# Redesigning a minibinder for a PRC-barrel protein

The target is a PRC-barrel domain-containing protein from Novosphingobium sp., possibly just one domain of it.

Target sequence: MKFFKLAAAASVAIMSTAMAAQAEDAVNLAVGTTVFGPQGGEVGTIEQVVDGNIVVNTGTNSAPLPAASFVQGEKGPMIGFTQAQLNEAIEAAKAQANAALASALVSGAALRSIDGVALGTVGEIEGDNVTVNLDTGPIVLPKSQFATDADGLIVRFTAEQLRAALSQAAG

Its site combines strand residues such as P64 and P66, loops including G80 and F81, and an alanine-rich helical stretch from Q85 to Q96.

The 63-residue starting binder: DELYEKIKDLLRRIIEKNGDEKMKKALEAMMEALREYYENGDDDDDEEFWMILYQILKIIASS

Modelled complex:
Amino acid sequence: MKFFKLAAAASVAIMSTAMAAQAEDAVNLAVGTTVFGPQGGEVGTIEQVVDGNIVVNTGTNSAPLPAASFVQGEKGPMIGFTQAQLNEAIEAAKAQANAALASALVSGAALRSIDGVALGTVGEIEGDNVTVNLDTGPIVLPKSQFATDADGLIVRFTAEQLRAALSQAAG
Amino acid sequence: DELYEKIKDLLRRIIEKNGDEKMKKALEAMMEALREYYENGDDDDDEEFWMILYQILKIIASS
Repeated sequence: MKFFKLAAAASVAIMSTAMAAQAEDAVNLAVGTTVFGPQGGEVGTIEQVVDGNIVVNTGTNSAPLPAASFVQGEKGPMIGFTQAQLNEAIEAAKAQANAALASALVSGAALRSIDGVALGTVGEIEGDNVTVNLDTGPIVLPKSQFATDADGLIVRFTAEQLRAALSQAAG
Repeated sequence: DELYEKIKDLLRRIIEKNGDEKMKKALEAMMEALREYYENGDDDDDEEFWMILYQILKIIASS
């Protein structure tokens, strides 16, 4: 984990910085900077910079974008799409994720932690409340704690985080 | 896997279609950086990132 993921993250950060310099002039991607579209319209503001990704807030949505997708324009950093296009894409991605979750989050489904550890199965689902049948007993989690990955249904906790929370609750 | 291949195809189409040389160079640089990121990254950790990127490029390519 530590040195491989750190080396990969460091390599991506170094490559992203070098790629930005190779592509064009240095781009100012500081938090709070306004981002512009190809015709000079405002797309949004930079909300966060994380590991070579730039989180752009459009006022209604936020999404991470690769730093390499930005170039320096006359008004500031520029990307190849409008605010409307970015919002439509974010909403389409959310709809795709929601459809995938709706298909995966069914009673009897196998459930894994976000780090890939098998946890148990989905039990009863009532509205926003999802029962999870763990080997230690049932718990109830809100739907917002669930997502999908390439292998199916997950919760937004590592196995350790979940175990720690349950140990504290059980006393 | 499939998502990354779709992203590459969309980027190539957008690059060929785009008349702005500054934006074209940025898109080509992005494609190279994404290749490095894909080859060095863990698939499971990056799925949301790739899906959002795919949706953005799909919309751009269709416009």

All structures are computed rather than measured, and effects on binding are predictions based on a model's score for the interface. Each variant changes the best binder so far, called the parent.

## K25->R and I60->V

Q: What do arginine in helix 2 and valine in helix 3 do?

A: The variant is superior by the score and becomes the parent. The start has no reliable pose, whereas now V60 rests against target F81 and R25 grazes target E24. Neither change can be credited separately.

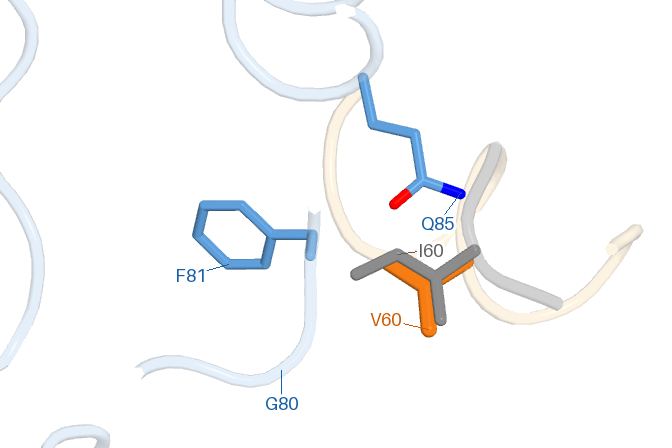
I60->V beside target G80, F81 and Q85, with the old side chain gray, the new one orange and target residues blue. Dashes in these pictures mark polar contacts in a single prediction; the text follows the consensus of the predictions, so the two can differ.

## D45->G

Q: Does this loop aspartate matter?

A: The score is about level, so the parent stays. D45 only brushes target K2, and glycine makes no lasting contact.

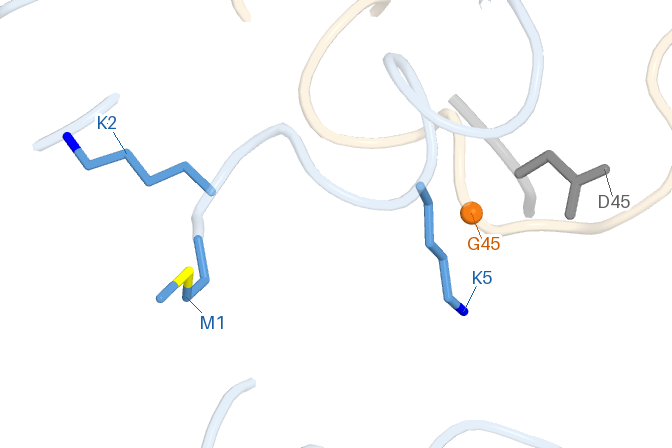
D45->G near target M1, K2 and K5.

## N40->F and D46->S

Q: What about adding a ring and removing a charge?

A: The variant ties and is dropped. Position 40 stays off the target, and S46 loses faint contacts with target K2, F3 and F4. Binder L53 gains contact with target P66.

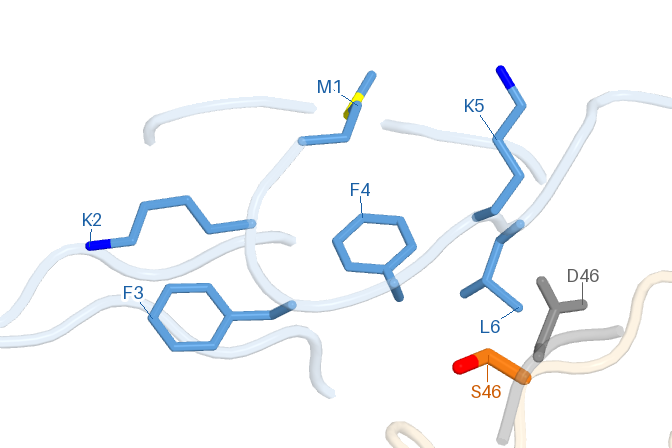
D46->S near target K2, F3 and F4.

## M23->N, A29->S and A33->V

Q: How do these helix 2 changes fare?

A: They are inferior by the score, leaving no reliable pose. In the parent, M23 lies against target M78 and G80, A29 grazes target A68, and A33 has no steady partner. Losing methionine's hydrophobic contact is a plausible but untested cause.

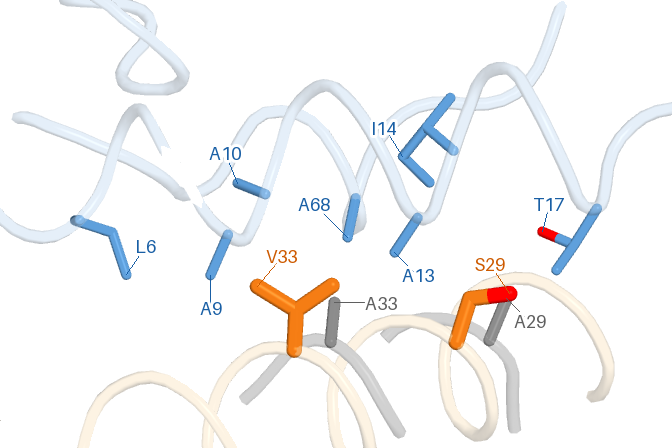
A33->V and A29->S with target residues including A10, A13 and A68.

## E47->Y

Q: What does tyrosine do here in helix 3?

A: It scores about the same and is not kept. Unlike the unengaged glutamate, it reaches target D149 and A150, but an added contact need not improve predicted binding.

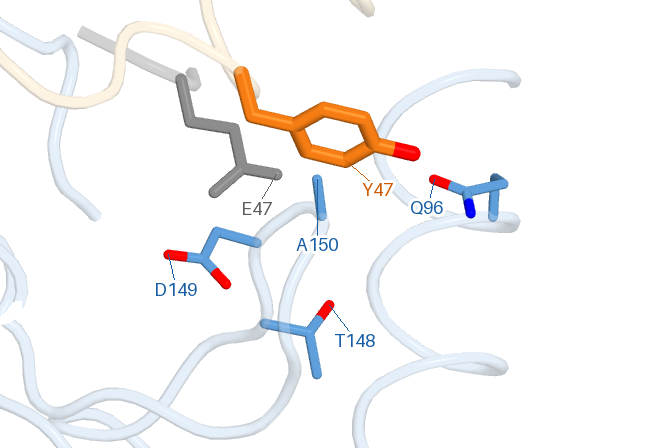
E47->Y beside target T148, D149 and A150.

## A29->Y and M51->I

Q: What follows from a large ring and a branched side chain?

A: By the score this pair is inferior, and the pose becomes uncertain. Tyrosine may crowd target A68, which A29 just touches, or isoleucine may lack methionine's reach toward target A93 and Q96.

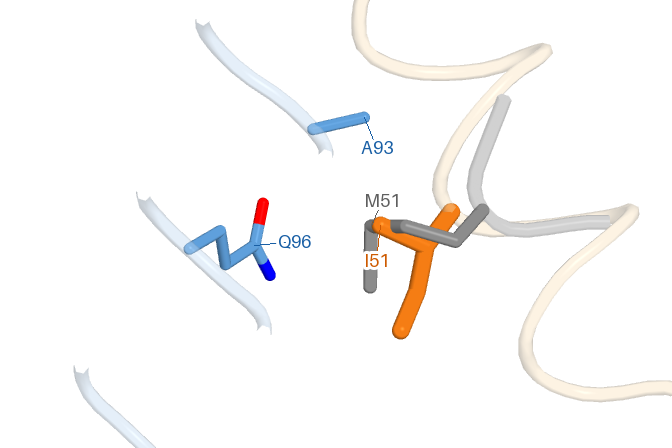
M51->I beside target A93 and Q96.

## A29->N and F49->P

Q: How does asparagine combine with proline in helix 3?

A: The result is comparable, and the parent remains. N29 still grazes target A68, while P49 keeps phenylalanine's target partners, P64 and P66, and adds N53 and L65. The pose shifts: binder E48, W50 and Q55 gain contacts as M30 and M51 lose them, perhaps an even trade.

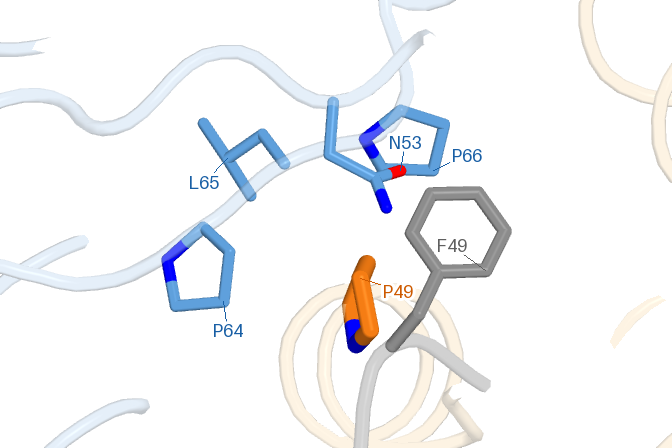
F49->P beside target N53, P64, L65 and P66.

## D45->S

Q: What about serine in the loop?

A: Again the score hardly moves, and the change is dropped. A light touch on target K2 gives way to one on F3.

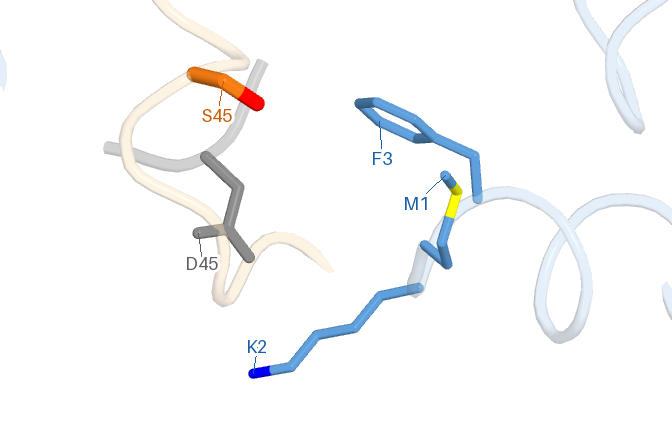
D45->S near target M1, K2 and F3.

## G41->E and Q55->H

Q: What do a loop charge and a helix 3 histidine bring?

A: The variant is on a par with the parent, which stays. Position 41 remains unengaged. Like glutamine, H55 lies on target A89, A92 and A93, and it adds a hydrogen bond to Q96.

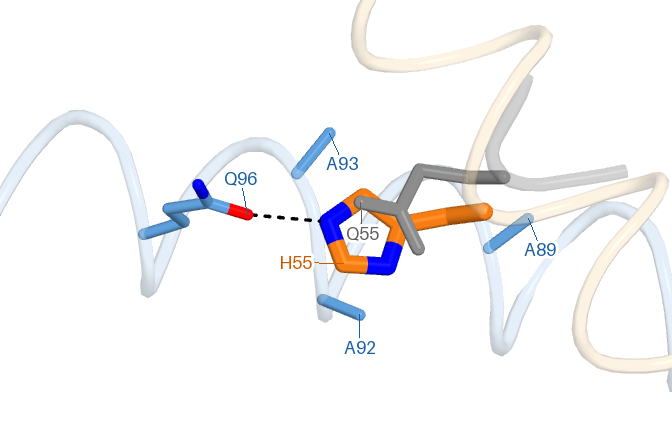
Q55->H beside target A89, A92, A93 and Q96.

## L27->F

Q: What happens when this helix 2 leucine becomes aromatic?

A: The variant is far superior by the score and becomes the parent. Leucine has no steady partner, but phenylalanine settles on target G80. Glycine leaves its backbone exposed, which probably suits a flat ring. Binder L53 also replaces M30 against target P66.

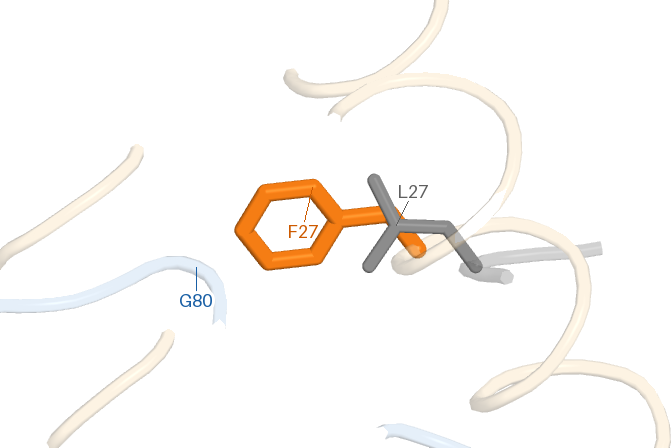
L27->F beside target G80.

## K22->H, Y37->Q and F49->I

Q: How does replacing a lysine and two aromatics turn out?

A: The score rates it far inferior. H22 keeps target M78 but loses lysine's contact with V71 and hydrogen bond to the Q72 backbone. Q37 loses a slight touch on target N53, while I49 retains P64 and P66 and adds N53. Binder Q55 gains a hydrogen bond to target Q96. No single cause is isolated.

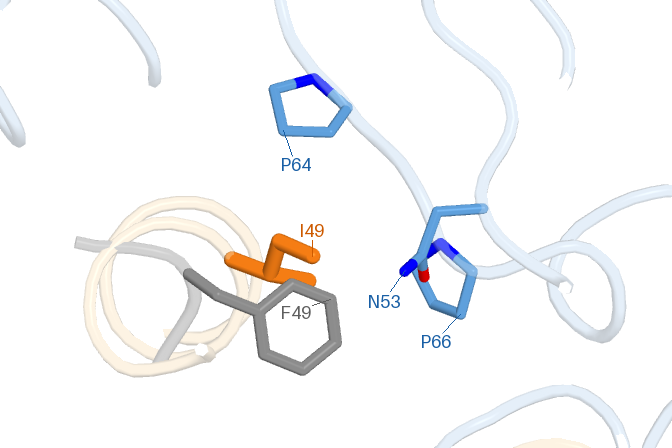
F49->I beside target N53, P64 and P66.

## K22->L and E47->Y

Q: What does leucine do alongside tyrosine?

A: This variant is far inferior by the score. The pose shifts, and neither new residue holds a contact, whereas K22 meets target V71, Q72 and M78, and E47 grazes D149. Binder L34 also leaves target P66, and M51 leaves A93, so the loss may reflect the wider rearrangement.

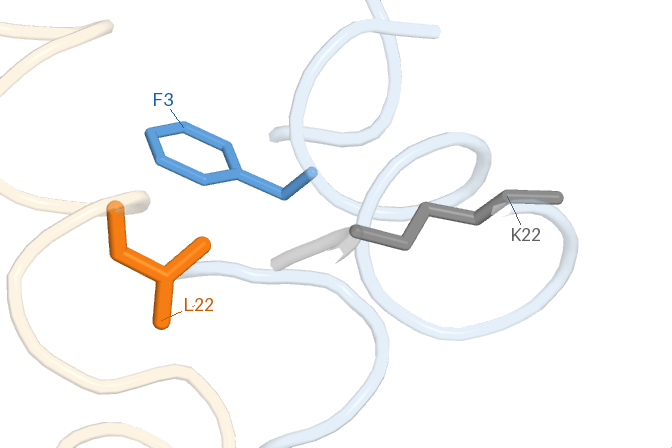
K22->L near target F3, with the old binder laid onto the new pose.

## E48->F

Q: What about a ring at this helix 3 position?

A: It roughly matches the parent and is not kept. Phenylalanine meets target A93 and K94 where glutamate has no steady partner, with no predicted benefit.

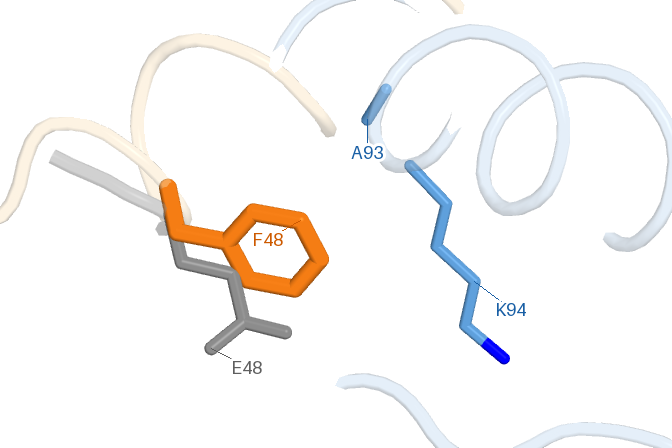
E48->F beside target A93 and K94.

## M30->F and Q55->E

Q: How are added bulk and an acid received?

A: The pair is far inferior by the score, with no dependable pose. In the parent, M30 rests on target S69, and Q55 on A89, A92 and A93. The ring may fit poorly, or burying a charge against alanines may be costly.

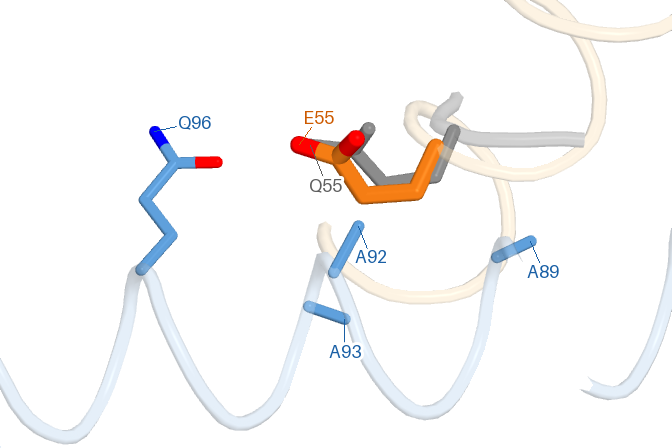
Q55->E beside target A89, A92, A93 and Q96.

## Y37->R, D44->P and E47->Y

Q: What do these changes around the loop do?

A: Superior by the score, this variant becomes the parent. R37 hydrogen-bonds to target N53, which tyrosine only brushes. P44 newly grazes target I114, and Y47 lies on D149 and A150, though binder L34 leaves target P66. Removing acids near D149 may help, but E47->Y alone was neutral earlier, so credit goes to the set.

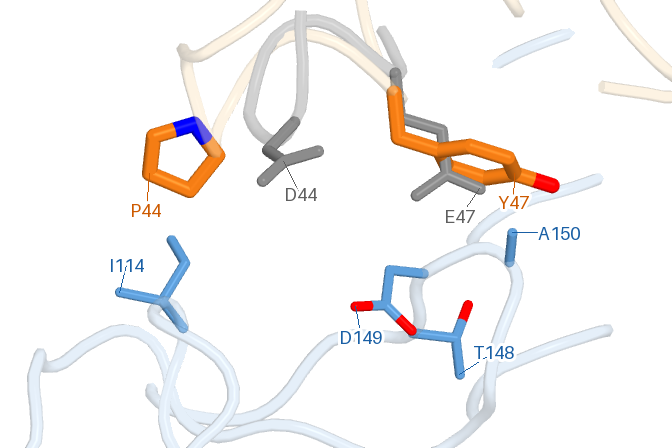
E47->Y and D44->P beside target I114, D149 and A150.

## K22->L

Q: What does this leucine do alone?

A: The score is essentially unchanged, and lysine stays. Leucine keeps target V71 but gives up M78 and the hydrogen bond to Q72. That bond appears dispensable in this parent, which cautions against blaming position 22 alone for the earlier losses.

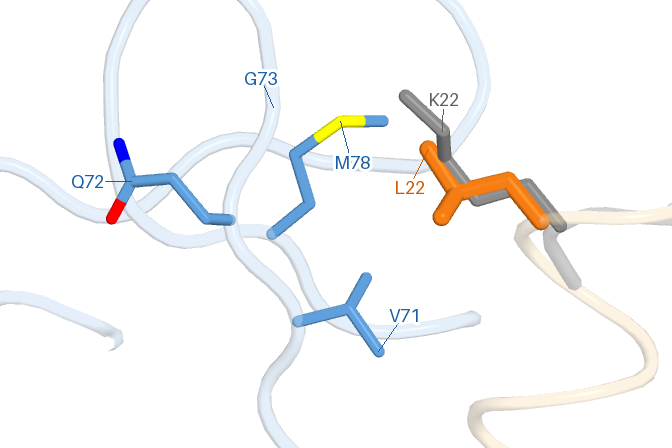
K22->L beside target V71, Q72 and M78.

## A29->G

Q: What if this side chain is removed?

A: The score finds glycine superior, and it is carried forward. G29 lightly touches target S69 as well as A68, while binder K22 leaves target M78. Helix 2 may sit closer, although the larger asparagine was tolerated in a shifted pose.

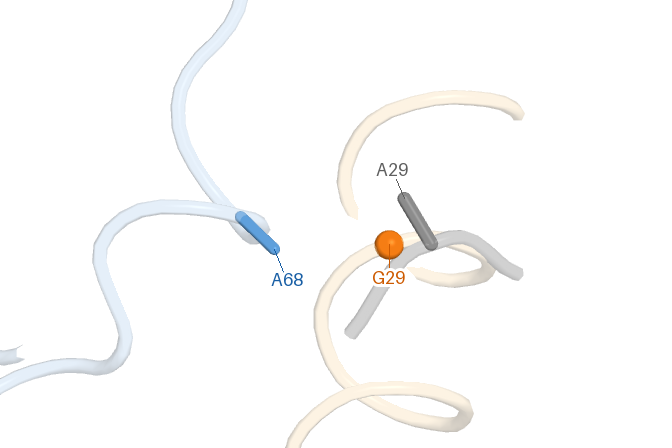
A29->G beside target A68.

## K8->M and D45->G

Q: What does removing charges from helix 1 and the loop do?

A: The variant is superior by the score and is kept. Position 8 stays off the target and position 45 still grazes target I114, so their own contacts do not explain the gain. Binder L34 does regain target P66. D45->G alone was neutral in an earlier parent.

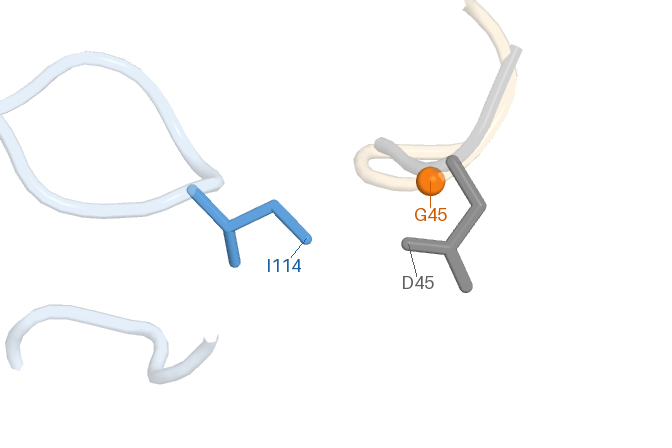
D45->G near target I114.

## The resulting design

This last variant is the best overall, far superior to the start by the score, with a confidently predicted interface. It carries K8->M, K25->R, L27->F, A29->G, Y37->R, D44->P, D45->G, E47->Y and I60->V.

Final sequence: DELYEKIMDLLRRIIEKNGDEKMKRAFEGMMEALRERYENGDDPGDYEFWMILYQILKIVASS

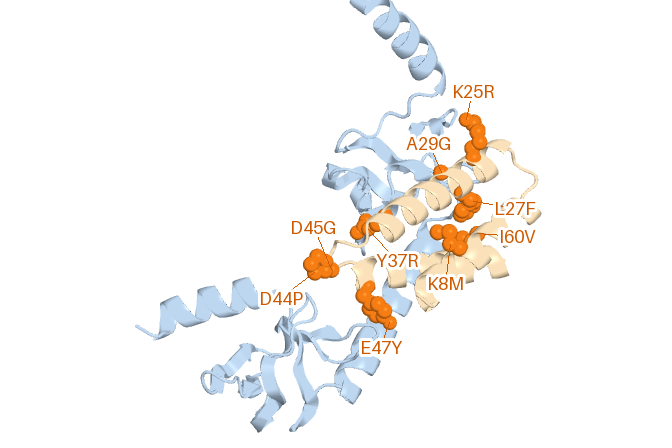
The final complex, with the target pale blue, the binder pale orange and side chains that differ from the start as orange spheres.

## What the target wants

The predictions favor a mostly hydrophobic face on binder helices 2 and 3. The clearest preferences are an aromatic ring at 27 over target G80 and glycine at 29 beside A68. Nearby, binder M23 covers target P38 and M78 through G80, A26 meets V71, and M30 meets S69. Nonpolar binder residues L34, F49, I52 and L53 cover target A63, P64 and P66. Binder M51, I56, I59 and V60 line target F81 and the neighboring helix, alongside an uncharged polar residue at 55.

Around this core, binder K22 and R37 hydrogen-bond to the target's Q72 backbone and N53, and E48 forms a salt bridge with R156, though 22 and 48 each tolerated a hydrophobic replacement. Binder P44 rests on target I114, and Y47 on D149 and A150.

The predictions caution against a polar residue at 23, large rings at 29 or 30, branching at 51 and an acid at 55, although each was tested only alongside other changes.